Substitutions in a minibinder against a peptide ABC transporter permease

The target is a peptide ABC transporter permease from Alicyclobacillaceae, possibly a single domain of it.

Target sequence: MRVEYWCKHCNHFVGSLDRPGWNEHDVELNCGLTSLTPVERNESVAYNREHGVVVVQTVCDYCQQALESHPELLVEGKLLQ

Starting binder, the first baseline: SPSIEEQIAEFIPEARERIAALRAKGAPIEIALEIYASAMSKIAQYRDSGDPADERKVRRAMSRLLNLLTRLEAAAQ

The two are predicted to dock like this:
């Protein structure tokens, strides 16, 4: 299975992992997805079983820097559009 | 000083526990979950490559999440 990371906020490609022997369980365990609730997982992860790809929504370094620079936005959720 | 793998092993349960505590208080945790997933992706990439540059990215990513959690905890008081 291949894992692709995309930024939720700017839609920039962040990175990928190529693990042909991994199944969906292996992806969830090794990519930190098991800490998500079912609702959060459905919003953050999309499986394309036909092509053996999982797309994971994350945050790129640019968007993360903005979130860290404006802590009031984190508390109030204003950076989440 | 602890190895990178020892630091990862301490980081994962700490981050999960602190996020869960914030969730139980009703604090906004969506950004923390995104940044946690970003850190875990960097850990996976480091374990795949073994590159010292990727190790530094992991250390930075772990520190950045823990700093964010401290800020969220202070705001949730």
């Amino acid at each position: 299975m291949r894992v692709e990371y995309w930024c939720k906020h700017c839609n920039h490609f962040v990175g990928s992992l190529d693990r042909p022997g991994w199944n969906e369980h292996d992806v969830e365990l090794n990519c930190g997805l098991t800490s998500l609730t079912p609702v959060e997982r459905n919003e953050s992860v999309a499986y394309n079983r036909e092509h053996g790809v999982v797309v994971v929504q994350t945050v790129c370094d640019y968007c993360q820097q903005a979130l860290e620079s404006h802590p009031e936005l984190l508390v109030e959720g204003k950076l989440l559009q | 000083s602890p190895s990178i793998e020892e630091q990862i092993a301490e980081f994962i349960p700490e981050a999960r526990e602190r996020i869960a505590a914030l969730r139980a208080k009703g604090a906004p945790i969506e950004i923390a979950l995104e940044i946690y997933a970003s850190a875990m992706s960097k850990i996976a990439q480091y374990r795949d490559s073994g590159d010292p540059a990727d190790e530094r990215k992991v250390r930075r990513a772990m520190s950045r999440l823990l700093n964010l959690l401290t800020r969220l905890e202070a705001a949730a008081q």

All structures here are computed rather than measured, as is every verdict on whether a substitution strengthens binding, weakens it or leaves it alone.

Variant 1 is A75->L in the binder's third helix, where the alanine rests against target V75. It ranks about level with the baseline and is not kept. The leucine only grazes V75, so its extra bulk seems to add no useful packing.

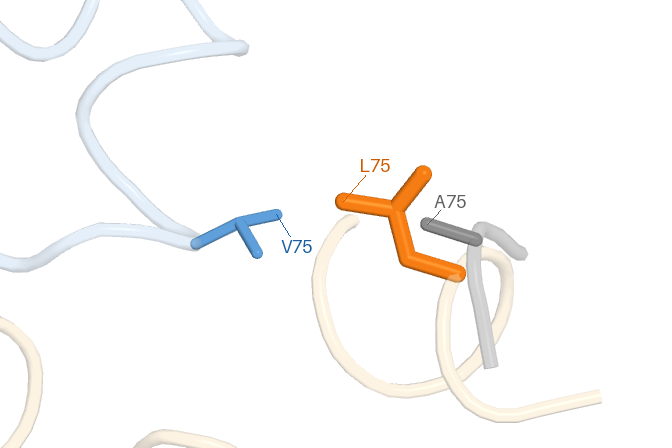
Binder A75->L near target V75, with the old side chain in gray, the new one in orange and target residues in blue. Here and below, any dashes link polar atoms that lie close in one sampled model; some don't hold up in repeat predictions, and the text doesn't count them.

Variant 2 is Y36->S in helix 2, replacing a ring that lies against target S35. Predicted binding is essentially unchanged, and the baseline stays. The serine makes no lasting contact with the target, which suggests that the ring contributes little.

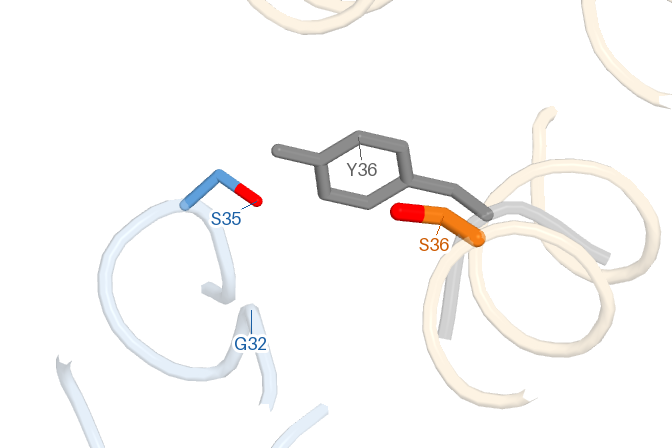
Binder Y36->S with target G32 and S35.

Variant 3, Y36->F, removes just the hydroxyl from the same tyrosine beside target S35. The result is again a tie, and tyrosine remains. Phenylalanine preserves the S35 contact, so the hydroxyl appears dispensable.

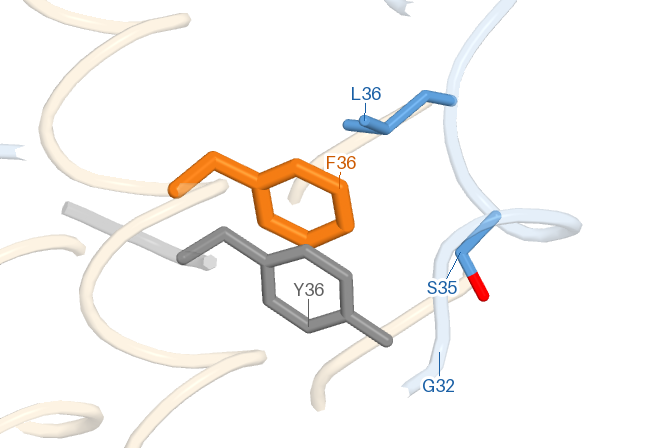
Binder Y36->F with target G32, S35 and L36.

Variant 4 is R64->M in helix 3. The arginine lies along target Q64 and forms a salt bridge with target E68. The substitution is predicted to impair binding and is dropped. No reliable bound structure emerges, but a plausible cause is that methionine, though long and flexible, has no charge to pair with E68.

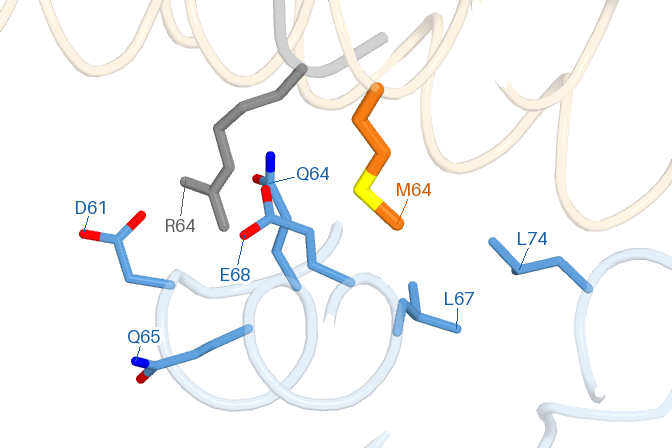
Binder R64->M among target D61, Q64, L67 and E68.

Variant 5 is R16->L/S41->V/A75->L, one substitution in each helix, at residues that touch target S35, Y5 and V75 respectively. The set is expected neither to help nor to hurt, and none of it is carried forward. Binder V41 and L75 retain the old partners, while L16 hardly reaches S35. These more hydrophobic side chains find no new target residue to cover, which may explain the tie.

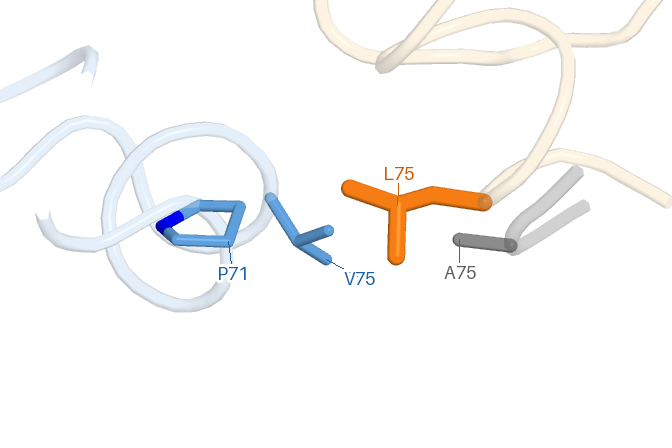
Binder A75->L with target P71 and V75.

Variant 6 is I31->E/E34->R/A44->L, all in helix 2. Binder I31 sits against target L67 and L74, and binder A44 against target L17. Binder E34 contacts target V59, forms a salt bridge with K8 and hydrogen-bonds to H9. The variant ranks far lower, cannot be placed on the target with confidence, and is discarded. A carboxylate among leucines and an arginine beside a lysine both look unfavorable, but the effects of the three substitutions cannot be separated.

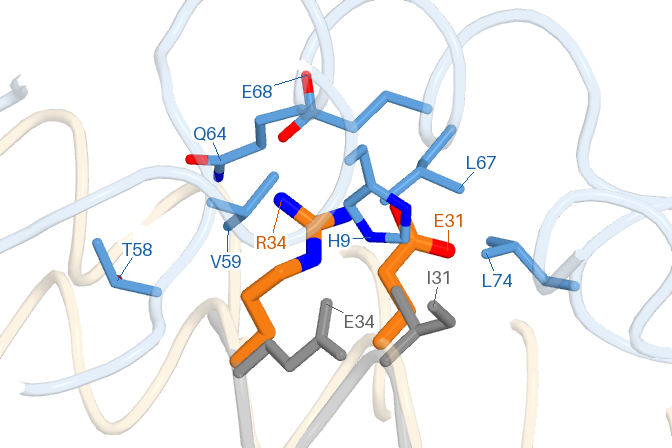
Binder E34->R and I31->E, laid onto the baseline's pose, with target H9, T58, V59, L67 and L74.

Variant 7 is I35->Y in helix 2, where the isoleucine touches target Q64. The predicted gain is large, and this becomes the baseline. The tyrosine spreads across target V59, Q64 and L67 and hydrogen-bonds to E68. It probably suits the site because its ring covers nonpolar surface while its hydroxyl reaches an acidic partner. Nearby contacts shift too: binder I31 leaves target L74, and binder E34 loses its salt bridge with target K8 while gaining a backbone hydrogen bond to T58.

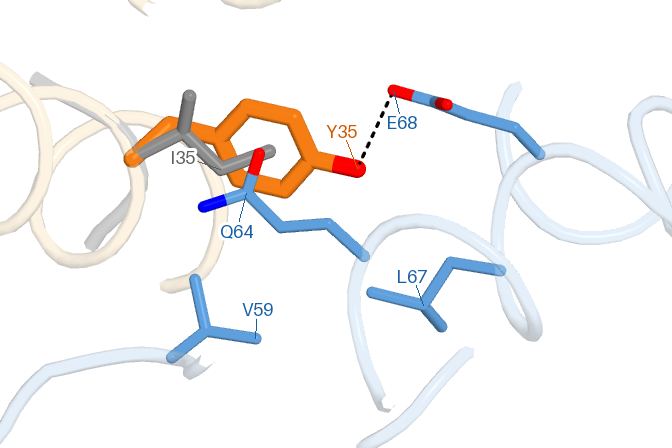
Binder I35->Y with target V59, Q64, L67 and E68.

Variant 8 is E34->W. In the baseline, this glutamate fits among target K8, H9, T58 and V59, with a hydrogen bond to H9 and a backbone hydrogen bond to T58. Tryptophan is far inferior by the score and is not adopted. It keeps those neighbors and adds target Q57, but the hydrogen bond to H9 disappears. Binder E30 also loses a salt bridge with target K8 and sits close to the like-charged target E43. The added packing apparently cannot pay for the disturbed polar contacts.

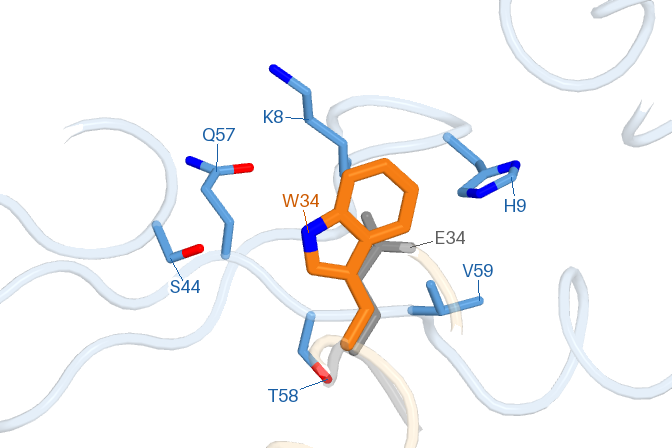
Binder E34->W with target K8, H9, Q57, T58 and V59.

Variant 9 is L33->F/R64->E/L68->F. Binder L33 in helix 2 touches target L36 and E40, and binder L68 in helix 3 touches target L74. Binder R64 now forms salt bridges with both D61 and E68 of the target. The combination is expected to hurt binding badly, so the baseline stands. The model finds no dependable pose. Putting a glutamate between two acidic residues is a likely cause, though either phenylalanine could also crowd its site.

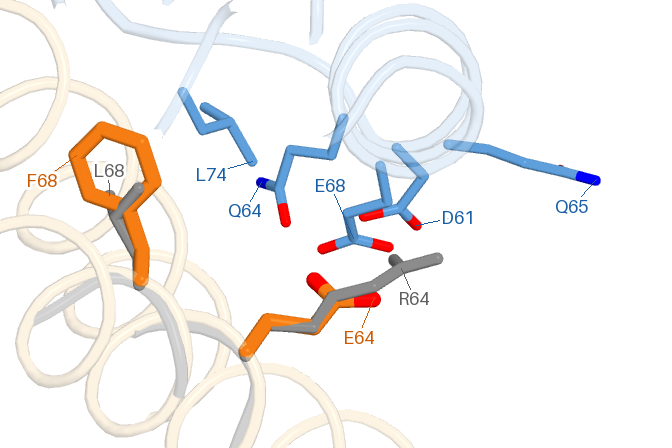
Binder R64->E and L68->F, laid onto the baseline's pose, with target D61, Q64, E68 and L74.

Variant 10, E34->K, reverses the charge of the residue that lies beside target K8 and hydrogen-bonds to H9. It brings a large predicted loss and is set aside. The lysine finds a hydrogen bond to target S44 but gives up H9. That loss, along with a positive charge next to K8, probably outweighs the new bond.

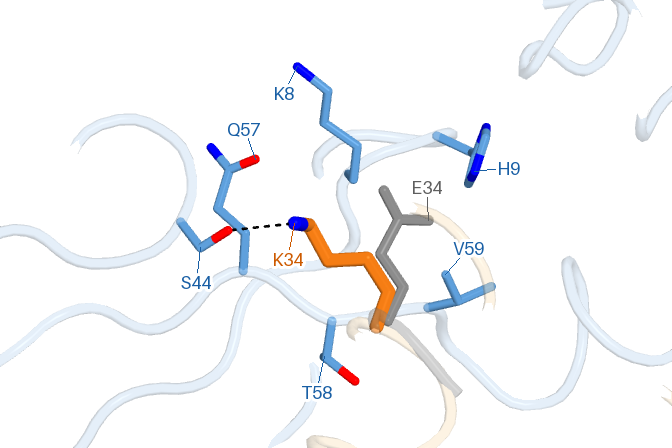
Binder E34->K with target K8, H9, S44 and T58.

Variant 11 is R64->N, placing a short, neutral amide where arginine pairs with target D61 and E68. It ranks lower, and arginine stays. The asparagine hydrogen-bonds to target Q64 and E68 but cannot form salt bridges. Taken with the methionine result, this suggests that the acidic patch favors a positive charge over either nonpolar length or hydrogen bonding alone.

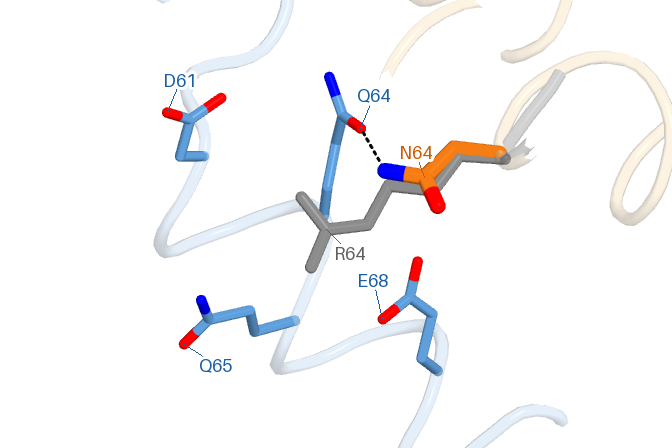
Binder R64->N with target D61, Q64, Q65 and E68.

Variant 12 is Y35->I/S38->R/Q45->R, along helix 2. Binder Y35 covers target V59, Q64 and L67 and bonds to E68. Binder S38 hydrogen-bonds to target Q64 and has a backbone hydrogen bond to T58, while binder Q45 only skims target S16 and L17. The set is predicted to impair binding greatly and is not kept. Binder R38 gains contact with target V14 and a salt bridge with D61, but binder R64 loses its own bridge to D61, and R45 remains peripheral. Binder I35 reaches neither L67 nor E68 of the target. Undoing variant 7 could account for a large loss by itself, so the effect of the arginines is unresolved.

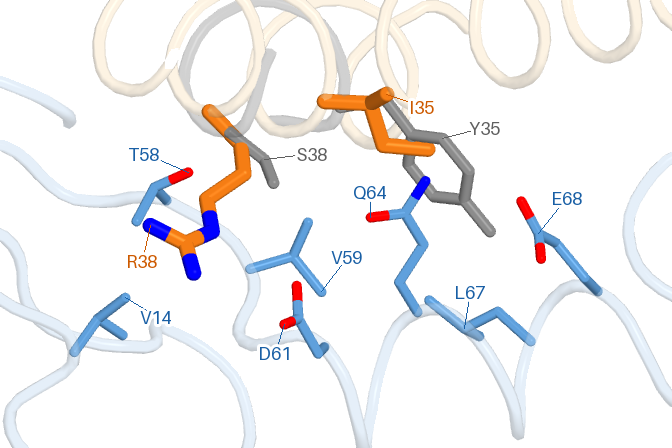
Binder S38->R and Y35->I with target V14, T58, V59, D61, Q64, L67 and E68.

Variant 13 is K42->Y in helix 2, where the lysine forms a salt bridge with target D61. By the score it is far inferior, leaving the baseline in place. The tyrosine makes only glancing contact with D61, and a restored salt bridge between binder E34 and target K8 does not compensate. The likely lesson is that D61 needs a positive partner at this position.

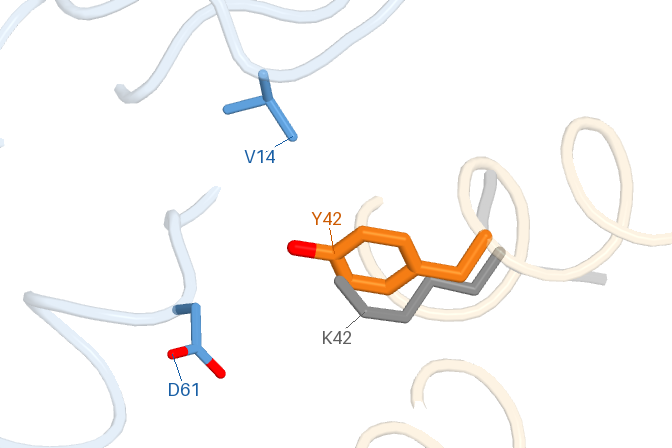
Binder K42->Y with target V14 and D61.

Variant 14 is E34->F, putting a nonpolar ring in place of the glutamate bonded to target H9 and T58. It ranks far lower and is dropped. The phenylalanine lies against target K8, Q57, T58 and V59 but makes neither hydrogen bond, and binder E30 again approaches target E43. Tryptophan, lysine and phenylalanine all remove the negative charge and the bond to H9, which points to those features as the ones that matter.

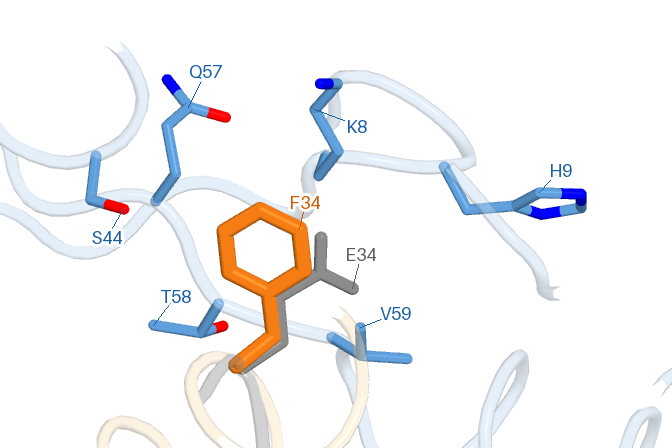
Binder E34->F with target K8, H9, Q57, T58 and V59.

Variant 15 is S41->L in helix 2, where the serine touches target Y5. It is predicted to improve binding substantially and joins Y35 in the baseline. The leucine retains Y5 and extends to target G15 and L17, probably burying nonpolar strand surface that serine leaves uncovered. The shorter valine in variant 5 reaches only Y5, so length seems to matter as well as hydrophobicity.

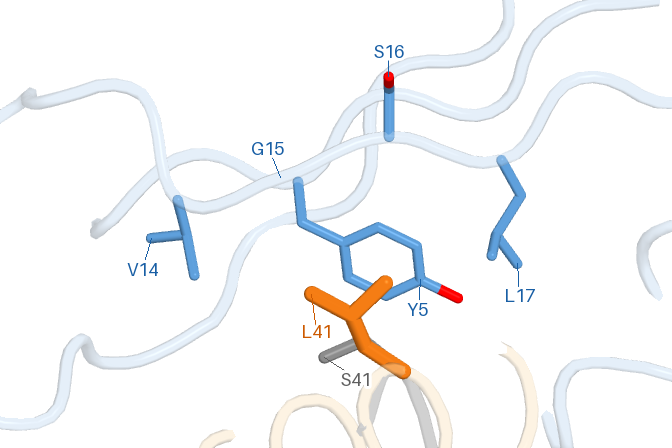
Binder S41->L with target Y5, G15 and L17.

Variant 16 is A44->N, one helical turn further on, where the alanine meets target L17. The ranking hardly moves, and the baseline is unchanged. The asparagine keeps L17 and adds a hydrogen bond to the backbone of target N30, while binder R71 loses contact with target L74. The new bond may only repay the cost of taking an amide out of water.

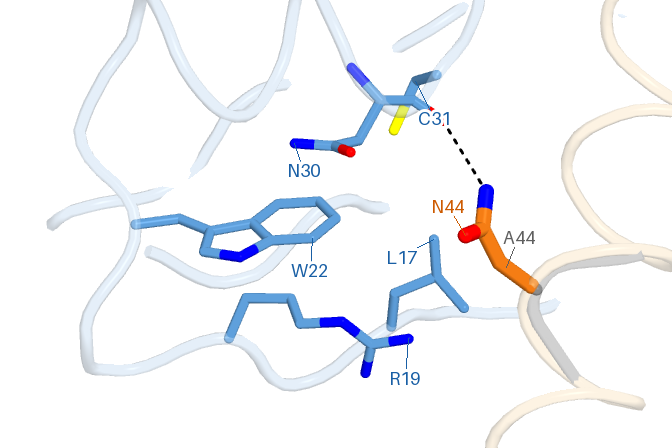
Binder A44->N with target L17, R19, W22, N30 and C31.

Variant 17 is L41->N/D48->N/R64->Y. Binder L41 covers target Y5, G15 and L17, binder D48 in helix 2 forms a salt bridge with target R19, and binder R64 pairs with target D61 and E68. The predicted loss is large, and the variant is discarded. Its position on the target is too uncertain to read contacts from. Making a nonpolar contact polar and removing charges from two salt-bridge sites could each contribute, in unknown shares.

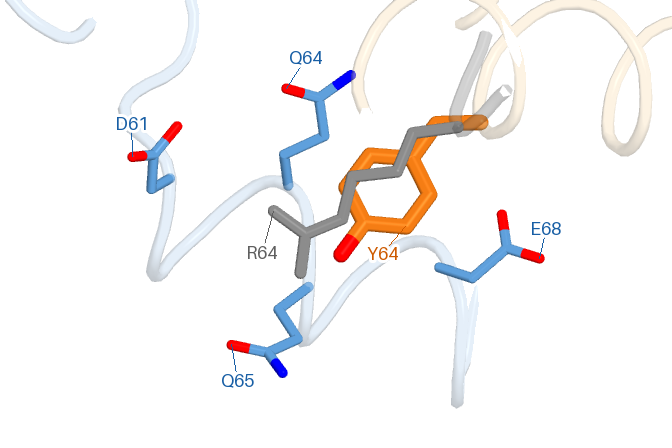
Binder R64->Y with target D61, Q64, Q65 and E68.

Variant 18 is R16->E/A44->N/A75->I. In the baseline, binder R16 only brushes target G32 and T34, binder A44 touches target L17, and binder A75 is scarcely in contact with target V75. The variant ranks higher, and all three substitutions are kept. Binder E16 settles against target S35, binder N44 holds target L17 and again bonds to the N30 backbone, and binder I75 packs against target V75. Since A44->N alone is neutral, the gain presumably involves one or both of the others, or the combination, but no single substitution can be credited.

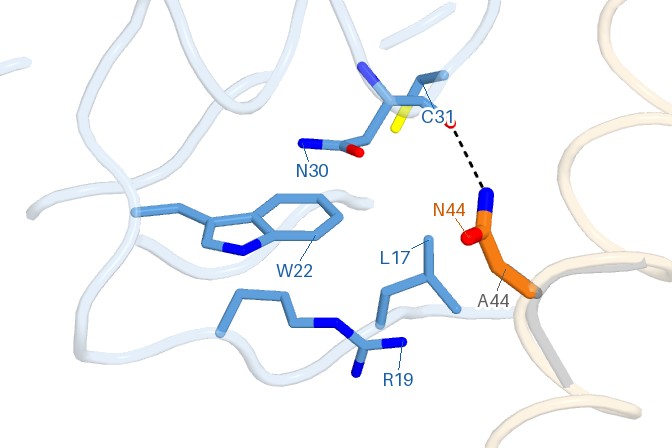
Binder A44->N among target L17, R19, W22, N30 and C31.

The best design overall is variant 18, which carries R16->E/I35->Y/S41->L/A44->N/A75->I relative to the start. It ranks far higher than the starting binder, and its interface is predicted with confidence.

Final sequence: SPSIEEQIAEFIPEAEERIAALRAKGAPIEIALEYYASAMLKINQYRDSGDPADERKVRRAMSRLLNLLTRLEAIAQ

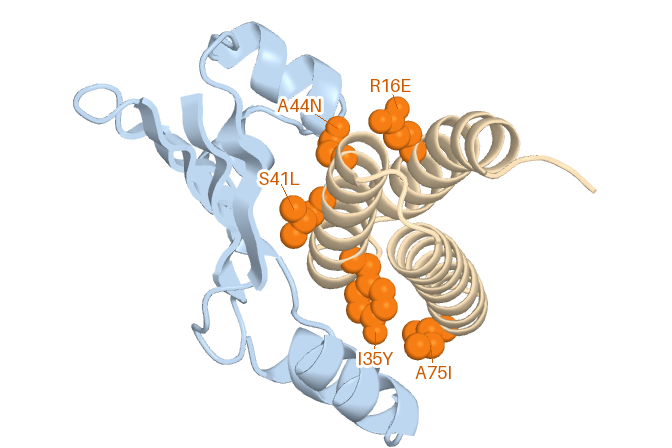
The whole final complex, with the target in pale blue, the binder in pale orange and the side chains that differ from the start as orange spheres.

The predictions favor a binder whose second helix carries most of the interface, with large side chains at two largely nonpolar sites. Binder position 35 does best with a tyrosine that covers target V59, Q64 and L67 and bonds to E68. Binder position 41 does best with a leucine long enough to span target Y5, G15 and L17. Around these, the predictions favor matched polar partners: glutamate at binder 34 beside target K8 and H9, lysine at binder 42 for target D61, and arginine at binder 64 in helix 3 for target D61 and E68.

Binder E16, N44 and I75 are favored as a set, while position 36 tolerates either serine or phenylalanine. Binder I31, L33, S38, D48 and L68 all contact the target in the final model, but they are changed only in combinations, so their individual importance is uncertain. The changes to avoid, by these predictions, are an aromatic or positive residue at binder 34, loss of the positive charge at 42 or 64, and a return to smaller side chains at 35 or 41.